The target is an AB hydrolase-1 domain-containing protein from the bean tribe Phaseoleae, possibly just one domain of it. Its binding site is an exposed strand edge flanked by helices and loops, which a 65-residue minibinder meets with one strand and two helices.

Target sequence: MATTKKCLSEALNARSEGSGAETVVLAHGYGMDQSIWDKVVPLLVENYRVVRFDWACAGTVKNQGLYHPVKYSSYEAFADDLITLLHEMNLKAVTFVGNSMSGIIGCIASVKSPQLFNTLVLVGSSPRFLNSDDYEGGFHR

Starting binder: SREEIRKLLKRFLEMYEEKDANDGDVIMVMDKKNNKPYVFMADDEKDIEEVLVRILISKIKKKKR

The two are predicted to dock like this:
């Protein structure tokens, strides 16, 4: 029987590149996909294992049915996906880099599952996320 | 818990306001080993991605000293 332990990591196009004792996980912002890290990854792979992925709402996710608007009406659903992804990939104590709203998602995930995160790096994460009813306020780029 | 999340986000907001920074110019780092959060600001002369890479490379090379 074929294993299904990597279902979410495959569905979200998770990729692991490079080697090193520490892992960096790169999370794209709203309306984007992991390609925003294309220029960053080559600069990191000599020193880190670099992981990147697409959120369920990204256009590059082949199964567009994975994005369910009711389920993803809050950052917590995205944080749960991140936690599941890290578990599926057997990652612990990672350096998580979150662009825009993904920084807030990383904060939520780190509180829910602290053992998965060693460092949080928030890149351009707007305080406008405190207005939870308006994702679009911070991500029109 | 929700209270822990709110406290973390409120602290984040306060740091942005204290630095008088645009949200696109700021990188915030919270590192368990150092037990200190700290903030880096990109400016018009350097890309936020370049600042990010420098932070990450410095972090891993610092462990080799």
């Amino acid at each position: 029987m074929a294993t299904t332990k990597k279902c979410l990591s495959e569905a979200l196009n998770a990729r692991s590149e490079g080697s090193g004792a520490e892992t960096v996980v790169l999370a794209h912002g709203y309306g984007m996909d992991q390609s925003i890290w294309d220029k960053v990854v080559p600069l990191l792979v000599e020193n880190y294992r670099v992981v990147r992925f697409d959120w369920a709402c990204a256009g590059t996710v082949k199964n567009q049915g994975l994005y369910h608007p009711v389920k993803y009406s809050s950052y917590e659903a995205f944080a749960d996906d991140l936690i599941t992804l890290l578990h599926e990939m057997n990652l612990k104590a990672v350096t998580f880099v979150g662009n825009s709203m993904s920084g807030i998602i990383g904060c939520i995930a780190s509180v829910k599952s602290p053992q998965l995160f060693n460092t949080l790096v928030l890149v351009g994460s707007s305080p406008r996320f405190l207005n939870s009813d308006d994702y679009e306020g911070g991500f029109h780029r | 818990s929700r209270e822990e999340i709110r406290k973390l986000l409120k602290r984040f907001l306060e740091m942005y306001e204290e630095k008088d920074a645009n949200d696109g110019d700021v990188i915030m780092v919270m590192d368990k080993k150092n037990n200190k959060p700290y903030v880096f600001m990109a400016d018009d002369e350097k890309d936020i991605e370049e600042v990010l890479v420098r932070i990450l490379i410095s972090k891993i090379k610092k462990k080799k000293r």

All structures and binding effects here are computed predictions; none is measured. Each variant modifies the working design, the best so far, and replacements carry forward only where stated.

## I60A

Problem: Binder Ile60, in the second helix, touches target Glu22, Asn47 and Tyr48. What is the predicted outcome of I60A?

Solution: No meaningful shift. Alanine loses Glu22 but keeps the others, suggesting that bulk here is dispensable.

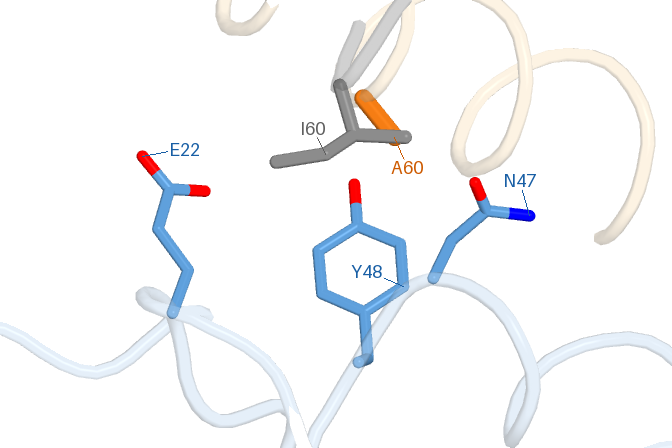
I60A beside target Glu22, Asn47 and Tyr48, with the old side chain gray, the new orange and the target blue. The close-ups each come from a single predicted structure, whose polar contacts are dashed; some don't hold up in repeat predictions, and the text doesn't count them.

## L8W

Problem: Binder Leu8, in the first helix, has no steady target contact. Could L8W weaken the interaction?

Solution: Unlikely; predicted binding stays similar. Tryptophan finds no lasting partner either.

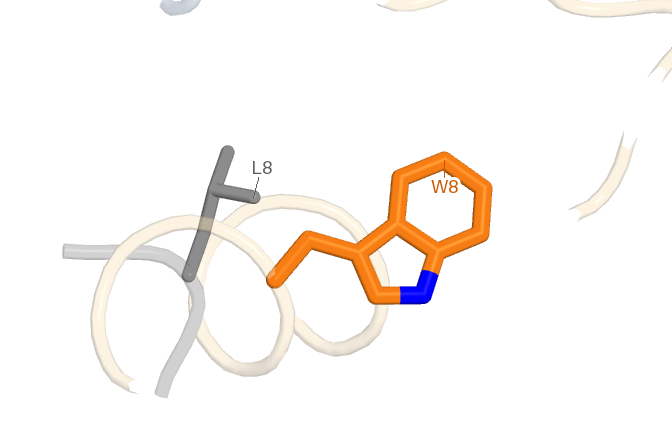
L8W, with the old binder overlaid on the new pose.

## K32L

Problem: Binder loop residue Lys32 rests against target Asn118 and hydrogen-bonds to the backbones of Pro114, Phe117 and Asn118. Is K32L likely to harm binding?

Solution: No, it is predicted to help, and joins the working design. Leucine keeps the Asn118 backbone bond and nestles against target residues Phe117 through Leu120. Burying nonpolar surface probably outweighs the lost bonds.

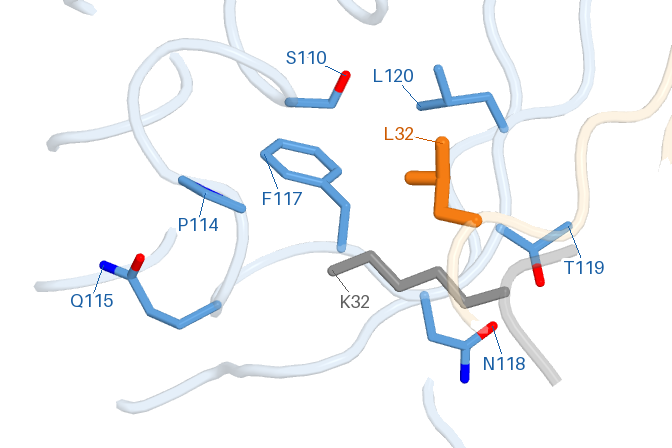
K32L beside target Phe117, Asn118, Thr119 and Leu120.

## K33N

Problem: Binder loop residue Lys33 grazes target Asn118. What does K33N do to binding?

Solution: A reduction is predicted. Asparagine grazes the same residue, so local contacts offer no explanation, though the binder loses packing elsewhere on target Leu120, Leu122 and Tyr135.

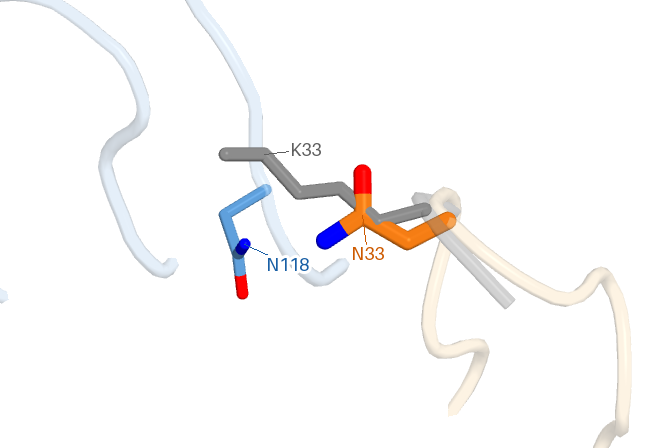
K33N beside target Asn118.

## M30I and K59I

Problem: Binder strand residue Met30 pairs backbones with target Leu120. Binder Lys59, in the second helix, salt-bridges target Glu22 and touches Thr119. Could M30I with K59I weaken the interaction?

Solution: Yes, predicted binding weakens. Ile30 adds packing on target Leu120 and Leu122, but Ile59 forfeits the salt bridge. Either replacement could be responsible.

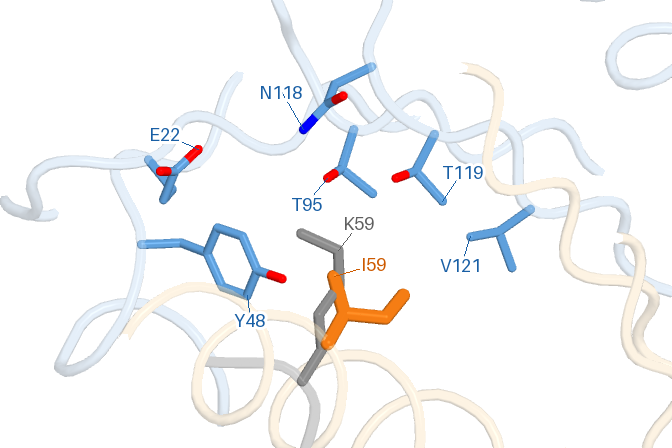
K59I near target Glu22, Tyr48, Thr95 and Thr119.

## R6F and L32T

Problem: Binder Arg6, in the first helix, lacks a steady partner, while Leu32 covers target Phe117 through Leu120. Is R6F with L32T likely to be harmful?

Solution: Yes, the prediction worsens. Phe6 stays unengaged, and Thr32 trades packing on target Phe117 for hydrogen bonds. That may be a poor exchange, but neither replacement is isolated.

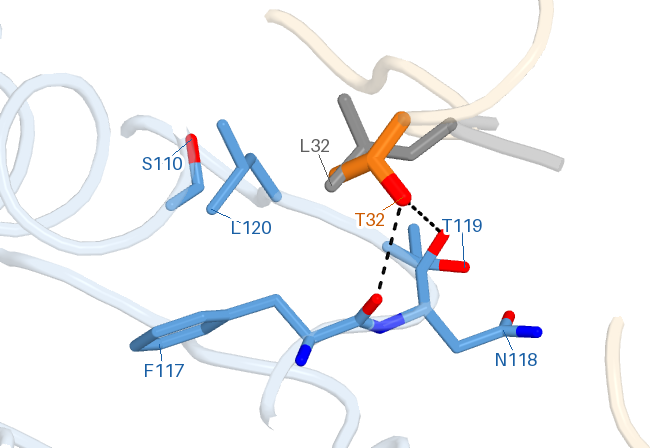
L32T beside target Phe117, Asn118 and Leu120.

## R6I

Problem: Binder Arg6 has no lasting hold on the target. What is the outcome of R6I alone?

Solution: Lower predicted binding. Isoleucine is also unengaged, while binder Ile5 and Leu9 lose target Tyr135, suggesting an indirect effect on how the helix sits.

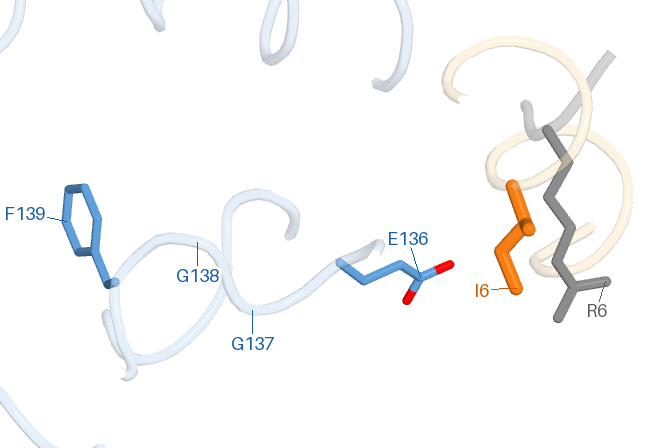
R6I near target Glu136 through Phe139.

## I5D and K33L

Problem: Binder Ile5, in the first helix, touches target Ile108, Val111 and Tyr135; binder Lys33 brushes target Asn118. Could I5D with K33L weaken the interaction?

Solution: Yes, modelled binding drops, and the pose shifts. Leu33 still only brushes Asn118, while Asp5 loses all three partners. A charge probably suits this nonpolar patch poorly, though K33L may contribute.

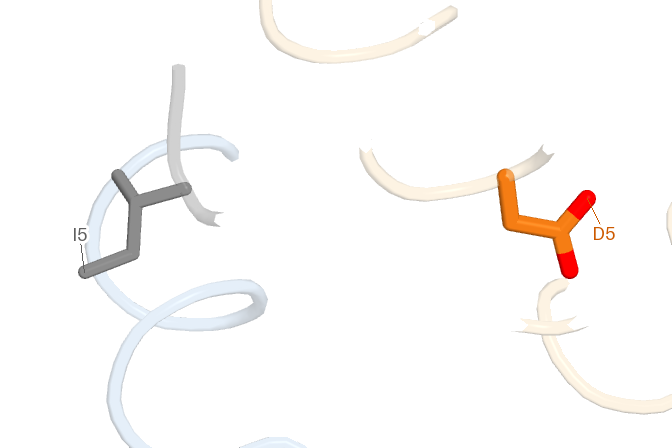
I5D, with the old binder overlaid on the new pose.

## L13E and M28A

Problem: Binder Leu13, in the first helix, touches target Pro127 and Leu130. Binder strand residue Met28 meets target Leu122 through both side chain and backbone. Is L13E with M28A likely to be harmful?

Solution: No, predicted binding improves, and both enter the working design. Glu13 contacts target Pro127 and the oppositely charged Arg128, while Ala28 keeps only the backbone bond. Binder Tyr16 gains hydrogen bonds to the target backbone, perhaps because alanine makes room, though the credit cannot be divided.

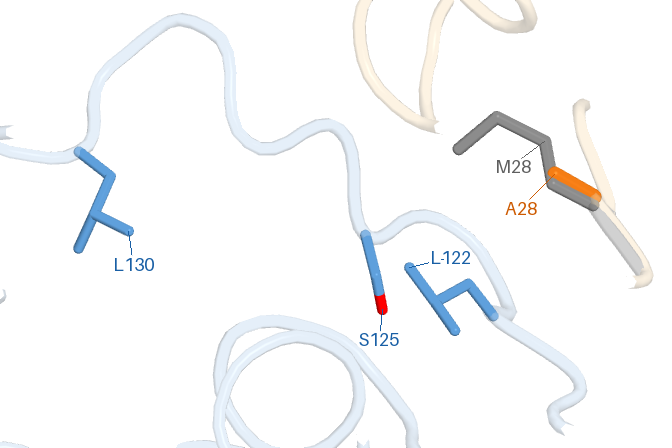
M28A near target Leu122, Ser125 and Leu130.

## M30I and R65Q

Problem: Binder Met30 bonds to target Leu120's backbone, and the binder's terminal Arg65 has no steady contact. What is the outcome of M30I with R65Q?

Solution: A large predicted reduction. Neither position changes partners, but binder Phe12 loses target Leu120 and binder Tyr16 loses hydrogen bonds, hinting at a disturbed first helix.

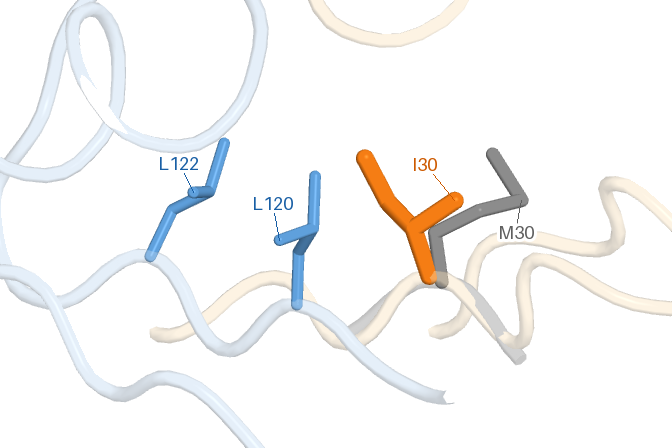
M30I beside target Leu120 and Leu122.

## L9F and M30L

Problem: Binder Leu9, in the first helix, touches target Ile104, Cys107, Pro127 and Tyr135; binder Met30 pairs with target Leu120. Could L9F with M30L weaken the interaction?

Solution: Yes, predicted binding falls sharply. Phe9 keeps Cys107 but otherwise switches to target Val111, Leu120, Leu130 and Phe139, while Leu30 adds packing on Leu120 and Leu122. Neighboring helix contacts disappear, possibly through crowding from either replacement.

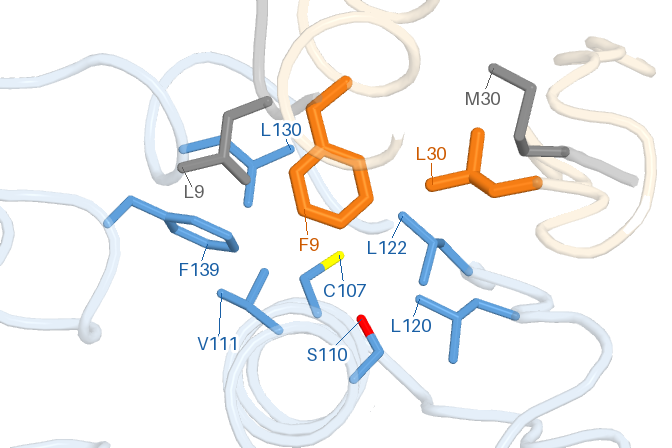
L9F and M30L near target Cys107, Leu120 and Phe139, with the old binder overlaid on the new pose.

## N22E and M30I

Problem: Binder loop residue Asn22 has no steady partner, and Met30 pairs with target Leu120. Is N22E with M30I likely to be harmful?

Solution: Yes, the predicted harm is large. Both positions behave as before, yet first-helix contacts slip again, casting suspicion on the recurring M30I.

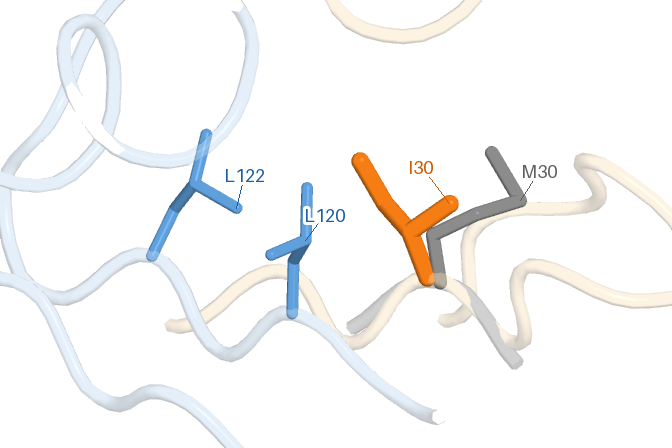
M30I with target Leu120 and Leu122.

## M30I

Problem: Binder Met30's only steady contact is its backbone bond to target Leu120. What does M30I do alone?

Solution: It greatly reduces predicted binding. The bond survives, but binder Leu8 and Phe12 lose target Cys107, and binder Leu9 loses target Ile104. Flexible, unbranched methionine may let the first helix settle in a way that isoleucine, and perhaps leucine, cannot.

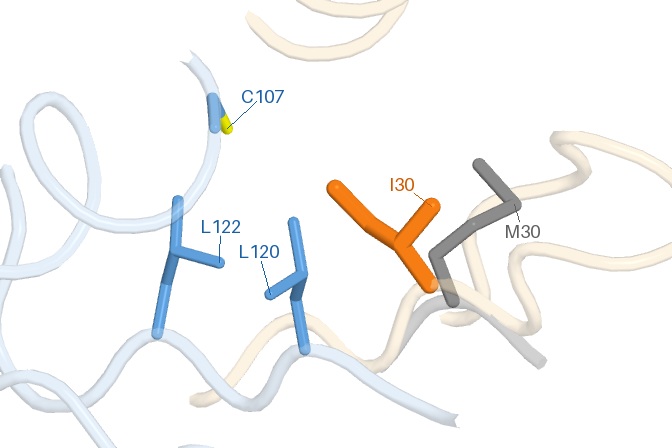
M30I near target Cys107, Leu120 and Leu122.

## V26N

Problem: Binder strand residue Val26 pairs backbones with target Gly124. Could V26N weaken the interaction?

Solution: Yes, a steep drop is predicted. The pairing persists, but binder Leu9, Phe12 and Tyr16 lose contacts. Asparagine favors strands less than valine and may support the fold poorly.

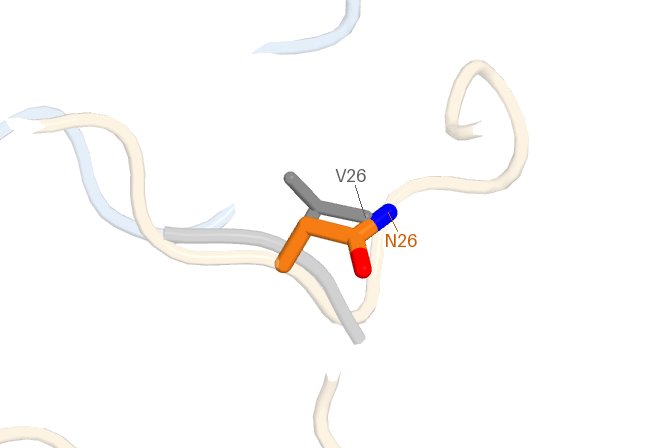
V26N, with no target residue near enough to draw.

## L9M and I48L

Problem: Binder Leu9 touches target Ile104, Cys107, Pro127 and Tyr135; binder Ile48, in the second helix, skims target Val123. Is L9M with I48L likely to be harmful?

Solution: Yes, predicted binding declines. Leu48 settles onto Val123, but Met9 loses Pro127 and Tyr135, the likelier cause, although it is not tested separately.

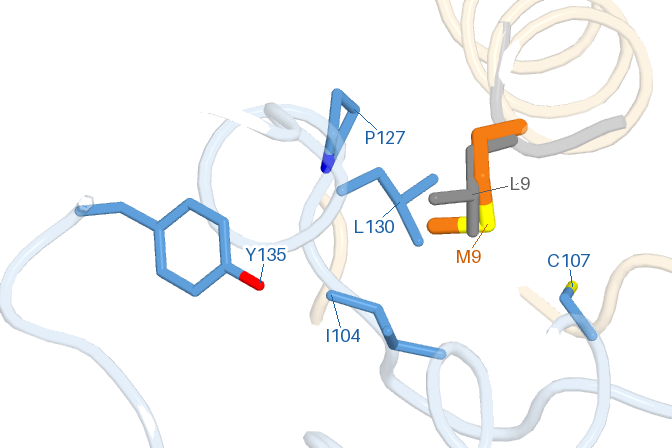
L9M among target Ile104, Cys107, Pro127 and Tyr135.

## L52M

Problem: Binder Leu52, in the second helix, lies against target Trp37, Val97 and Val123. What is the outcome of L52M?

Solution: No meaningful shift is predicted. Methionine keeps those partners and adds target Val40, so this patch seems to accept either nonpolar chain.

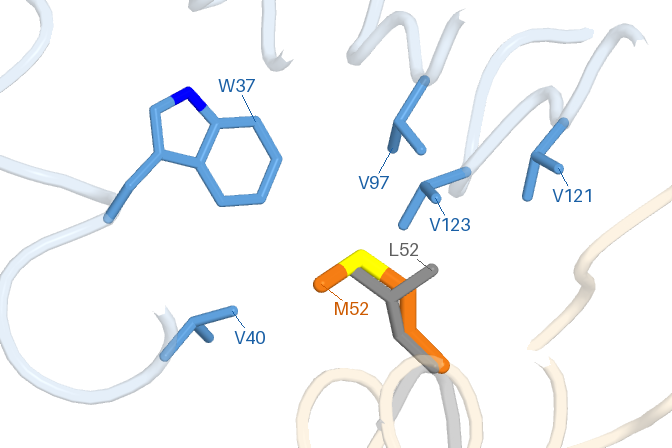
L52M among target Trp37, Val40, Val97 and Val123.

## Y16F and E49K

Problem: Binder Tyr16, in the first helix, hydrogen-bonds to the backbones of target Leu122, Gly124 and Ser125. Binder Glu49, in the second, salt-bridges target Lys39. Could Y16F with E49K weaken the interaction?

Solution: Unlikely; the prediction stays similar. Those bonds vanish, but Phe16 packs more broadly and Lys49 bonds to target Ile36's backbone, which may compensate.

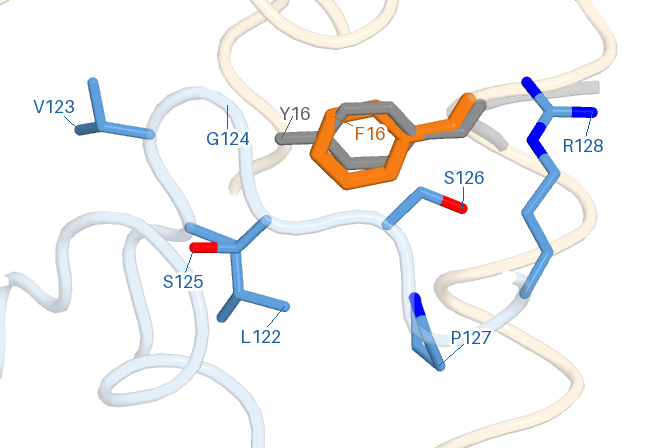
Y16F beside target Leu122 through Arg128.

## K59Q and K64E

Problem: Binder Lys59 engages target Glu22, Thr95 and Thr119; Lys64, in the binder's tail, grazes target Asn47. Is K59Q with K64E likely to be harmful?

Solution: No, it is predicted to be neutral. Glu64 has no steady partner, while Gln59 hydrogen-bonds to target Tyr48 and Thr95, perhaps offsetting the lost salt bridge.

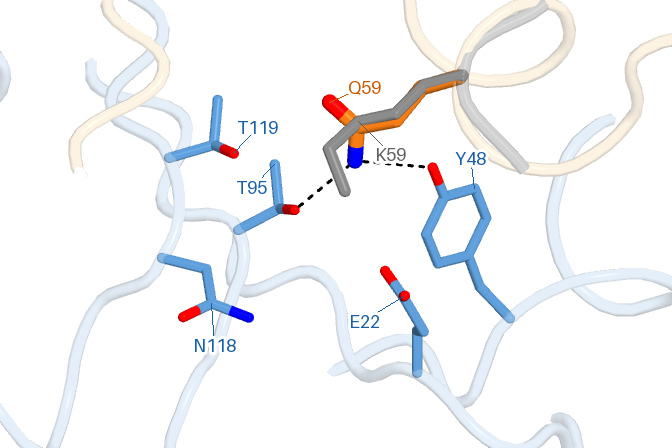
K59Q near target Glu22, Tyr48 and Thr95.

## F12V and I27V

Problem: Binder Phe12, in the first helix, touches target Cys107, Leu120, Leu122 and Pro127; binder strand residue Ile27 touches target Val123. What is the outcome of F12V with I27V?

Solution: A predicted reduction. Val12 reaches only target Leu130, and Val27 merely skims the target strand. Either smaller side chain may leave a gap.

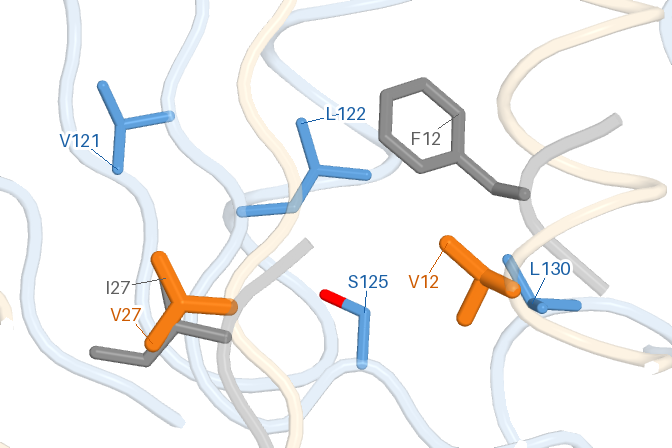
F12V and I27V near target Val121, Leu122 and Leu130, with the old binder overlaid on the new pose.

## What the target wants

The best design carries K32L, L13E and M28A. It is predicted to bind far better than the start, with a confidently modelled interface.

Final binder: SREEIRKLLKRFEEMYEEKDANDGDVIAVMDLKNNKPYVFMADDEKDIEEVLVRILISKIKKKKR

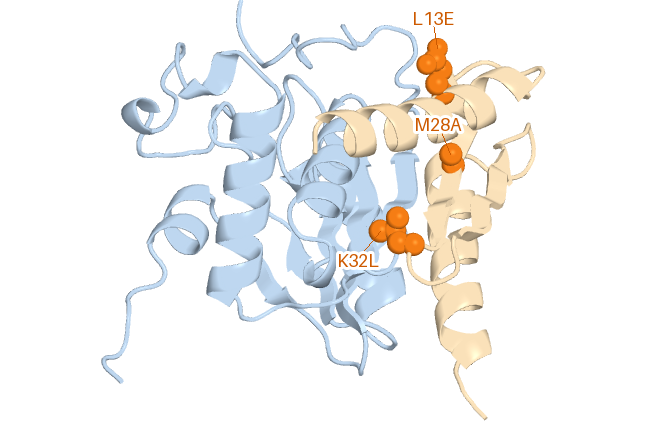
The final complex, with the target pale blue, the binder pale orange and the replaced side chains as orange spheres.

The predictions favor a binder strand whose positions 26, 28 and 30 pair with the backbones of target Gly124, Leu122 and Leu120. Side chains matter even here: valine is preferred at 26 and methionine at 30, while alanine at 28 does well alongside Glu13. Just beyond the strand, leucine suits position 32.

On one flank, binder Ile5, Leu9 and Phe12 supply nonpolar packing, with an aromatic ring at 16. On the other, binder Leu52, Val53 and Leu56 cover the surface around target Trp37, Val40 and Leu44. This second helix appears more forgiving, accepting methionine at 52, polar glutamine at 59 and alanine at 60.

The predictions argue against binder M30I and V26N above all, and also R6I and K33N, despite their scant target contact. Paired replacements suggest also avoiding a negative charge at 5, a reshaped side chain at 9 and a small one at 12.